Scientist: The target is a SLATT domain-containing protein: MTQETQGSSGYSPEAWALHWDIMVSALYHQKRERFLDGIDRFAQCVGVLGGAAAFSQILGNVRFGWIPAGIVAIVSSLTLCYGPGAKARKHSELARDFKRLHADITLAGKLIPGDTLNKFKAAYLHLEAQEPAALRCLVRQCENELSEAFGHHGDIKLLSFWDRLWMNVVDLDPSRKGKKKAVAAKTEEVAG

The starting minibinder is: SKKAKKIIKKGIKLLIMMYLYFTYFAPPDPDDPDYLGPSPEAREAFLAAMIKEFAEFLKLLAD

Backbone model:
Amino acid sequence: MTQETQGSSGYSPEAWALHWDIMVSALYHQKRERFLDGIDRFAQCVGVLGGAAAFSQILGNVRFGWIPAGIVAIVSSLTLCYGPGAKARKHSELARDFKRLHADITLAGKLIPGDTLNKFKAAYLHLEAQEPAALRCLVRQCENELSEAFGHHGDIKLLSFWDRLWMNVVDLDPSRKGKKKAVAAKTEEVAG
Amino acid sequence: SKKAKKIIKKGIKLLIMMYLYFTYFAPPDPDDPDYLGPSPEAREAFLAAMIKEFAEFLKLLAD
């Protein structure tokens, strides 16, 4: 560690990098959990409102009650195949674990001995090994939010409207529309 | 029929609005202090628009 990295910032580059990775991971899994819970609430609301609409229209002798019933059936079937409940539970557990790790490393202070830092790094890697495949646009969104919170606006790389719309659903290349990260994601997908 | 297609289109629009409401505008856990989502004003405006769209959907079904 250099004296500059221990100065007014207080963290060594290695300690700060780990702090950053933990914070990004905790926020990422929290956002994944919220989206998946949102899908569950959406499906429940479609079921309740669509079912009520279909039932009241059938009772009112209205011939188009099958349309809301059909919509409910399609949405419920697609949501069941997606399995958001199991996915949300896994992300909830990971978010909790990363938040716990963040609290532990924060409690250790800004000047962390190398042995202790290695223990925290090992704990982080154990949690990372349990992660499902990441959504890169969502990771970028988490990084941008944290950079804004810390006042590091120069590190922010904006997402397009379409990237933000789909970042919770599919893995898109956020950093450029070019080849670099898209090729890496494609290579990873093909190898896996 | 033409009426059924119109109802389906309205239903799809409503589904898209409900999807956006539950996944973007309305956080599942309001206790999170780090949430940086849409403002409460934007959320309420979108909810109002969604309720109006649902009412129009019901009206179209009843015709």

Colleague: All structures and binding effects here are computed rather than measured, and may be mistaken.

Scientist: In the binder's first helix, Leu15 rests against the target's Phe42, Val46, Ile71 and Val75. What does L15M do?

Colleague: It brings a large predicted loss, and no reliable bound structure emerges. Methionine is also hydrophobic, but its longer, flexible chain probably fits this patch less well.

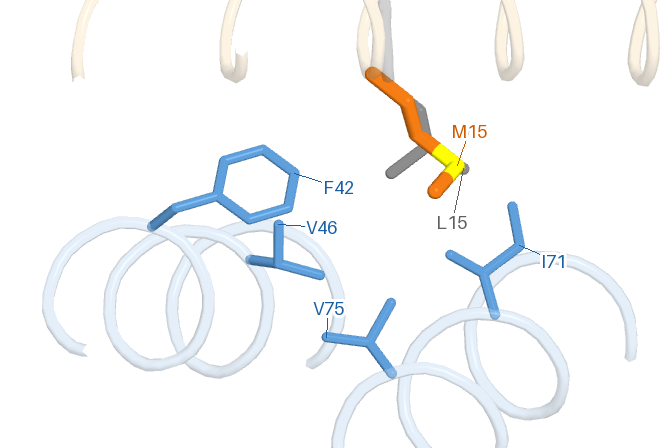
L15M beside target Phe42, Val46, Ile71 and Val75, with the old side chain gray, the new orange and target residues blue. Throughout, dashed lines are the polar contacts of just the one model drawn; the text counts only contacts that most of the models share.

Scientist: What about F54L, where the binder's second helix meets target Leu49?

Colleague: Computed binding goes down. Leucine only grazes Leu49, suggesting that the larger ring is needed to reach it.

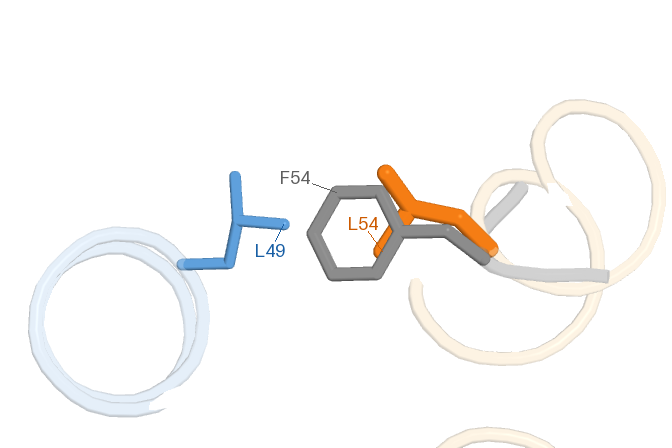
F54L beside target Leu49.

Scientist: I7D/L15I pairs changes at Leu15 and at Ile7, which contacts target Phe64 and Ile67. What happens?

Colleague: Predicted binding is sharply reduced, with no dependable placement. Aspartate puts charge against nonpolar residues, and isoleucine branches closer to the backbone than leucine. Either could be responsible.

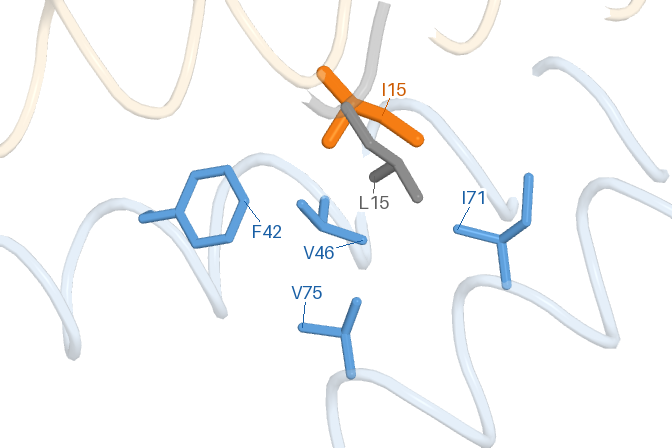
L15I beside target Phe42, Val46, Ile71 and Val75.

Scientist: Binder Leu61, late in the second helix, touches target Gln57, Phe64 and Pro68. How does L61Y fare?

Colleague: Computed binding falls steeply, and the binder's position becomes uncertain. Tyrosine may be too bulky for the space between those residues.

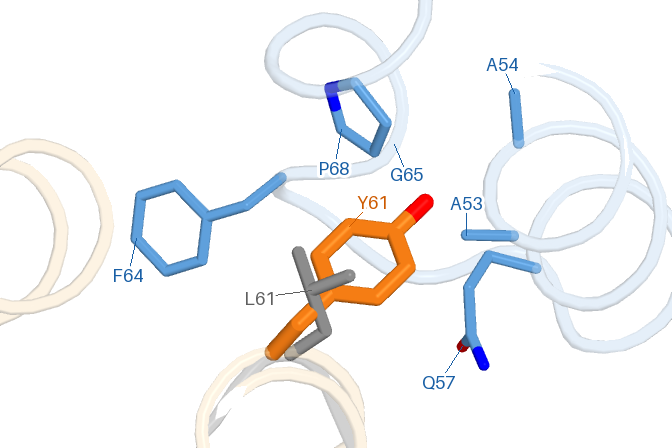
L61Y near target Gln57, Phe64 and Pro68.

Scientist: And L36N/L61Y, which also replaces the binder's loop leucine lying against target Glu145?

Colleague: That is a large predicted loss, again without a trustworthy complex. L61Y does this alone, so we learn little about asparagine.

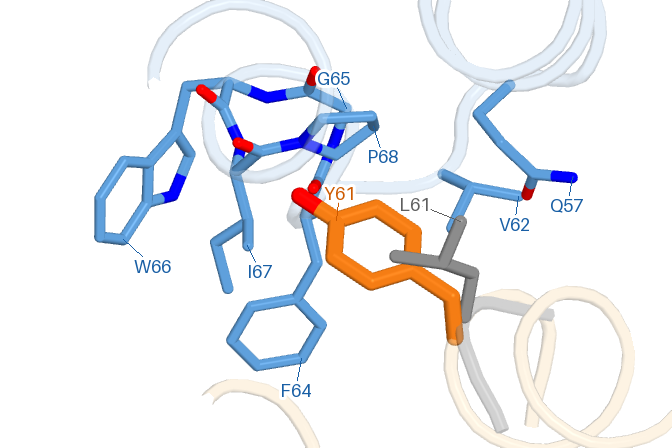
L61Y from this design, laid onto the incumbent's pose, near target Gln57, Phe64 and Pro68.

Scientist: Thr23, in the binder's first helix, sits against target Phe35, Gly38 and Ile39. What comes of T23Y?

Colleague: Predicted binding is greatly reduced, and no convincing arrangement appears. Glycine lets a neighboring helix approach closely, and a tyrosine ring here would likely force the two apart.

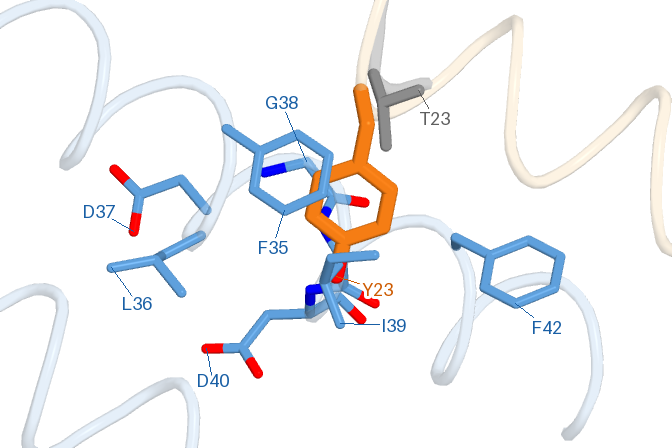
T23Y, laid onto the incumbent's pose, near target Phe35, Gly38 and Ile39.

Scientist: A turn earlier, binder Tyr19 contacts target Phe35, Ile39 and Phe42. What about Y19G?

Colleague: Computed binding goes down. Glycine keeps only a faint touch on Phe42, and binder Asp34 comes near the like-charged target Glu145. Removing the ring probably uncovers hydrophobic surface, and glycine can loosen a helix.

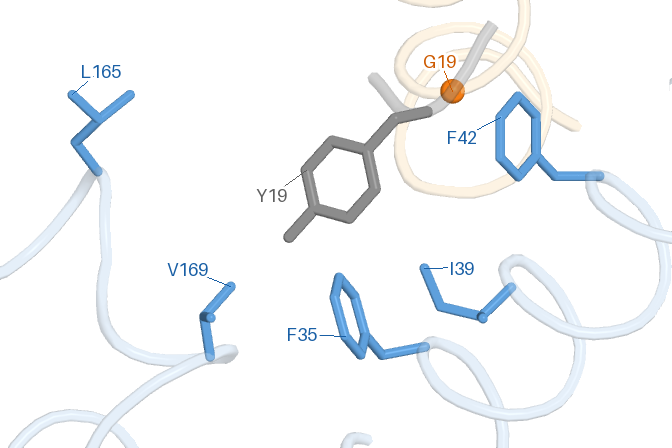
Y19G near target Phe35, Ile39 and Phe42.

Scientist: I8V/Y19F changes that same tyrosine along with binder Ile8, which touches target Ile67. What is the result?

Colleague: It is a predicted gain, and this design becomes the incumbent. Both new residues keep their predecessors' partners. Dropping the hydroxyl may suit the nonpolar patch, though this design cannot separate the two changes.

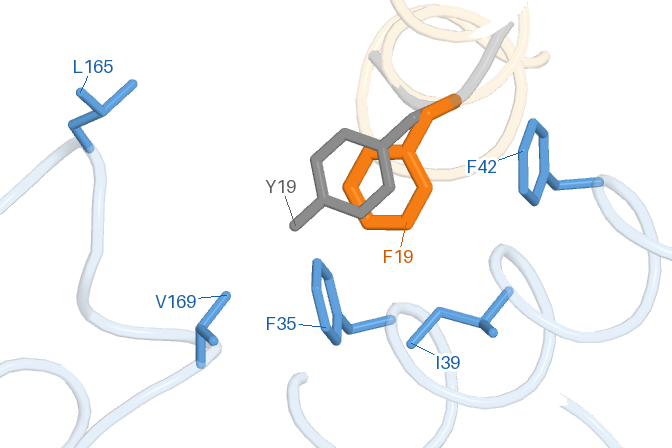
Y19F near target Phe35, Ile39 and Phe42.

Scientist: Binder Phe22 lies along target Gly38, Arg41, Phe42 and Cys45 from the first helix. How does F22W do?

Colleague: There is a large predicted loss, with no settled binding position. The hollow beside Gly38 may hold a phenyl ring but not tryptophan's wider double ring.

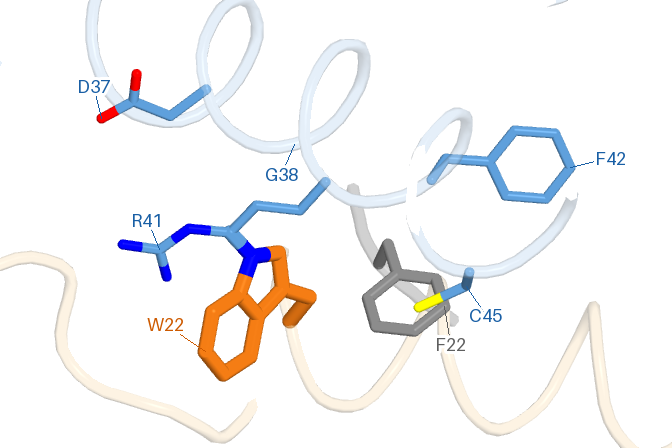
F22W near target Gly38, Arg41, Phe42 and Cys45.

Scientist: The binder's terminal Asp63 has no lasting target contact. What does D63A do?

Colleague: Predicted binding is improved, so Ala63 joins the incumbent. It has no regular partner either, but in the binder's middle loop, Asp31 gains a backbone hydrogen bond to target Gln30, while Asp32 and Asp34 form salt bridges with target Lys31. The contacts don't explain how such a distant change produces this.

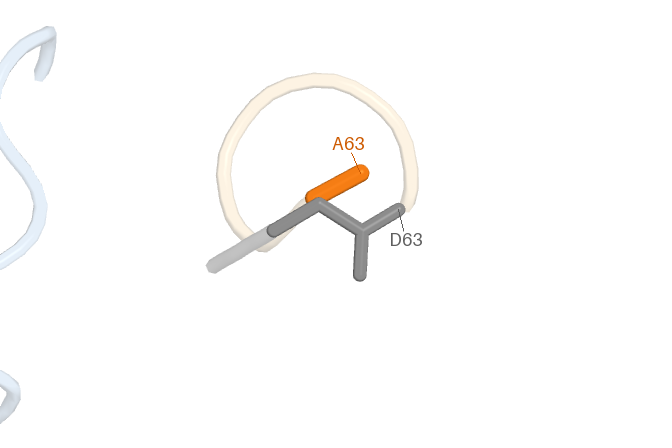
D63A, with no target residue close enough to draw.

Scientist: Binder Leu36 now lies against target Asn144 and Glu145. What about L36M?

Colleague: Computed binding goes down. Methionine finds no stable contact, and the loop's new links to target Gln30 and Lys31 disappear. Leucine's compact, branched shape may steady the loop.

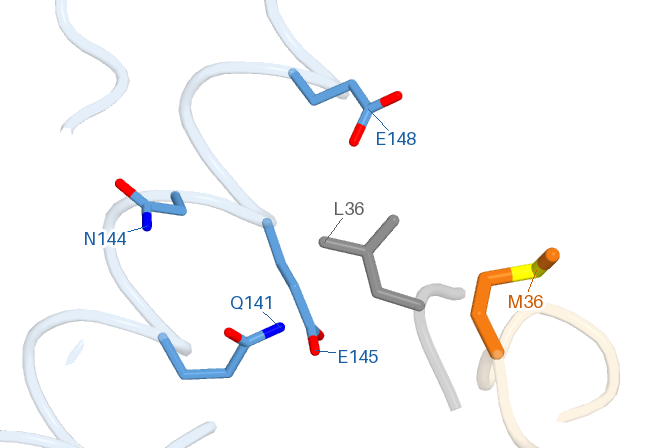
L36M near target Asn144 and Glu145.

Scientist: Ala62 ends the binder's second helix, just brushing target Gln57. And A62V?

Colleague: Predicted binding is heavily reduced. Valine still only brushes Gln57, but the binder's loop loses Asp31's bond to target Gln30 and Asp34's bridges to target Lys31 and Arg34. Valine suits helices less than alanine does, though the local contacts leave so large an effect unexplained.

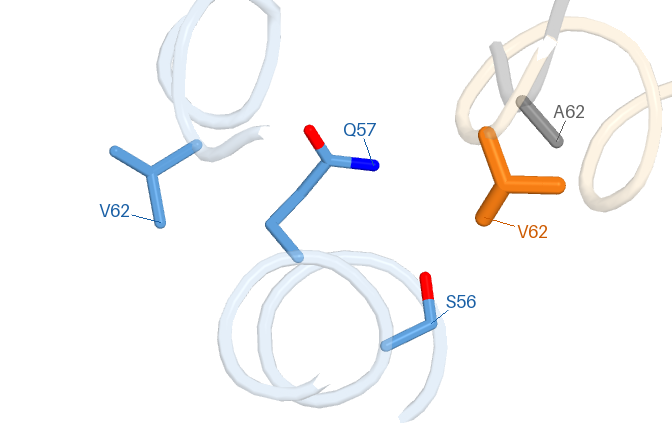
A62V near target Ser56 and Gln57.

Scientist: Back at binder Leu36, against target Asn144 and Glu145, what follows from L36H?

Colleague: A predicted loss follows. Histidine keeps Glu145 but not Asn144, and the same loop links vanish as with methionine. A flat, polar ring apparently cannot replace leucine's shape either.

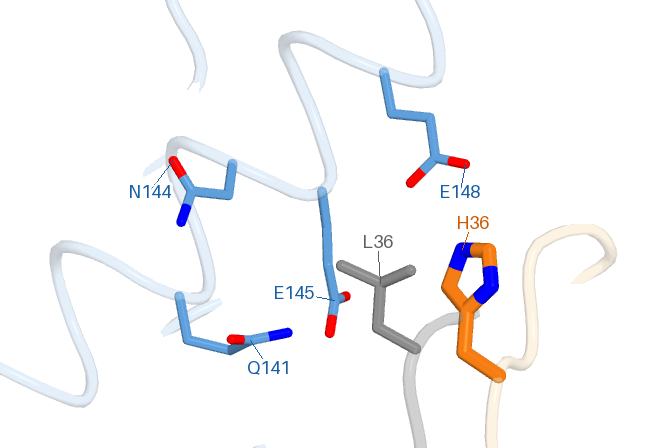
L36H near target Asn144 and Glu145.

Scientist: F22M/D31M replaces the binder's ring beside target Gly38 and Phe42, and its aspartate with the backbone bond to target Gln30. How does that fare?

Colleague: Computed binding drops a long way, leaving no credible complex. Losing the flat ring or the loop's charge could each matter, and their effects can't be separated.

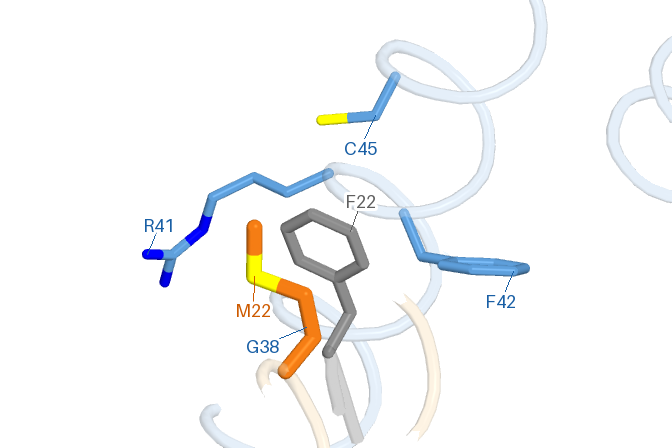
F22M near target Gly38, Arg41, Phe42 and Cys45.

Scientist: F19Y restores tyrosine where binder Phe19 meets target Phe35, Ile39 and Phe42. What happens?

Colleague: The predicted loss is large. The ring keeps those partners, yet binder Asp31 loses its bond to target Gln30, and Asp34 its salt bridges. This isolates the hydroxyl, which is plausibly costly in nonpolar surroundings, and suggests that Phe19 contributed to the earlier gain.

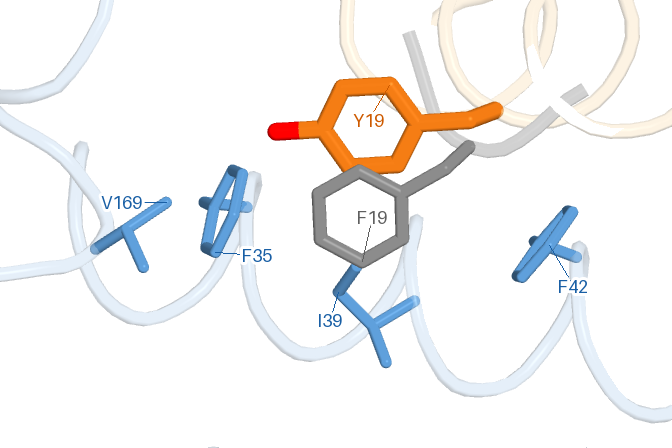
F19Y near target Phe35, Ile39 and Phe42.

Scientist: In the incumbent's loop, Tyr35 touches target Glu145, Glu148 and Ala149. What about Y35L?

Colleague: Computed binding goes up, making this the incumbent. Leucine keeps only Ala149. Binder Asp31 trades its backbone bond to target Gln30 for another hydrogen bond there, and gains a salt bridge with target Lys99. Against that, binder Asp34 loses its bridge to target Arg34, which binder Arg43 now approaches with like charge. The smaller side chain may let the loop settle more favorably overall.

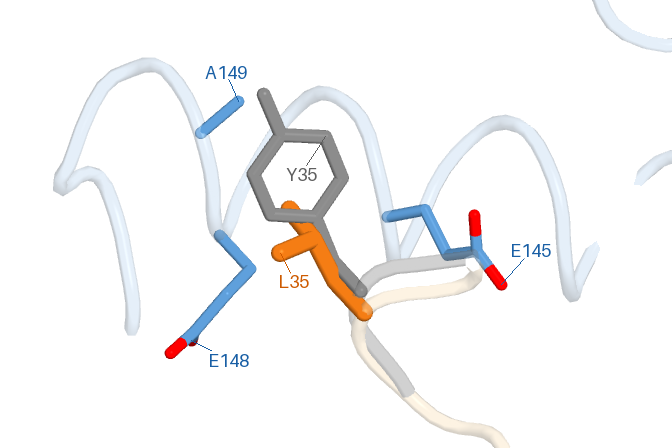
Y35L near target Glu145, Glu148 and Ala149.

Scientist: Gly37, in the same binder loop, has no persistent target partner. What does G37R do?

Colleague: Predicted binding is much reduced. Arginine finds no steady partner either. Binder Asp32 gains a bridge to target Arg34, and Leu61 a contact with target Phe64, but binder Ala26 loses its backbone bond to Arg34, and Asp31 lets go of target Gln30 and Lys99. Glycine probably permits a loop shape that arginine disfavors.

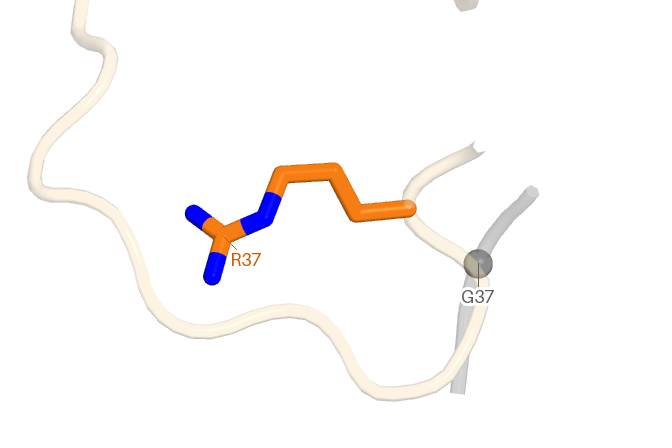
G37R, with no target residue close enough to draw.

Scientist: Which design comes out best overall?

Colleague: The one carrying I8V/Y19F/Y35L/D63A, a large predicted gain over the start, with a confidently modelled interface: SKKAKKIVKKGIKLLIMMFLYFTYFAPPDPDDPDLLGPSPEAREAFLAAMIKEFAEFLKLLAA

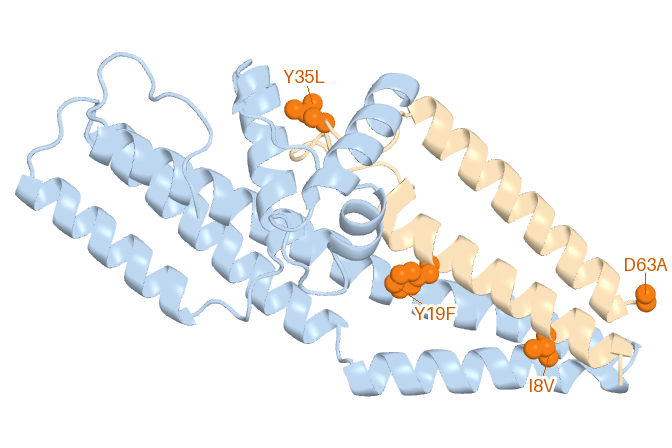
The final complex, target pale blue and binder pale orange, with side chains that differ from the start as orange spheres.

Scientist: So what does this target want from a binder?

Colleague: The predictions favor closely fitted hydrophobic side chains along its helices. On the binder's first helix, that means leucine at 15, phenylalanine at 19 and 22, and a small residue such as threonine at 23, covering the surface around target Phe42. Binder Ile7 and Val8 meet target Ile67, and Met18 also meets Phe42, though none is tested alone. On the second helix, Phe54 reaches target Leu49, and Leu61 fits by target Gln57 and Pro68.

In the binder's loop, they favor leucines at 35 and 36, glycine at 37, and aspartates facing target Gln30, Lys31 and Lys99, with alanines at the chain's end. They disfavor larger rings at 22, 23 or 61, a hydroxyl or a missing ring at 19, and even similar-sized substitutes for Leu15 or Leu36.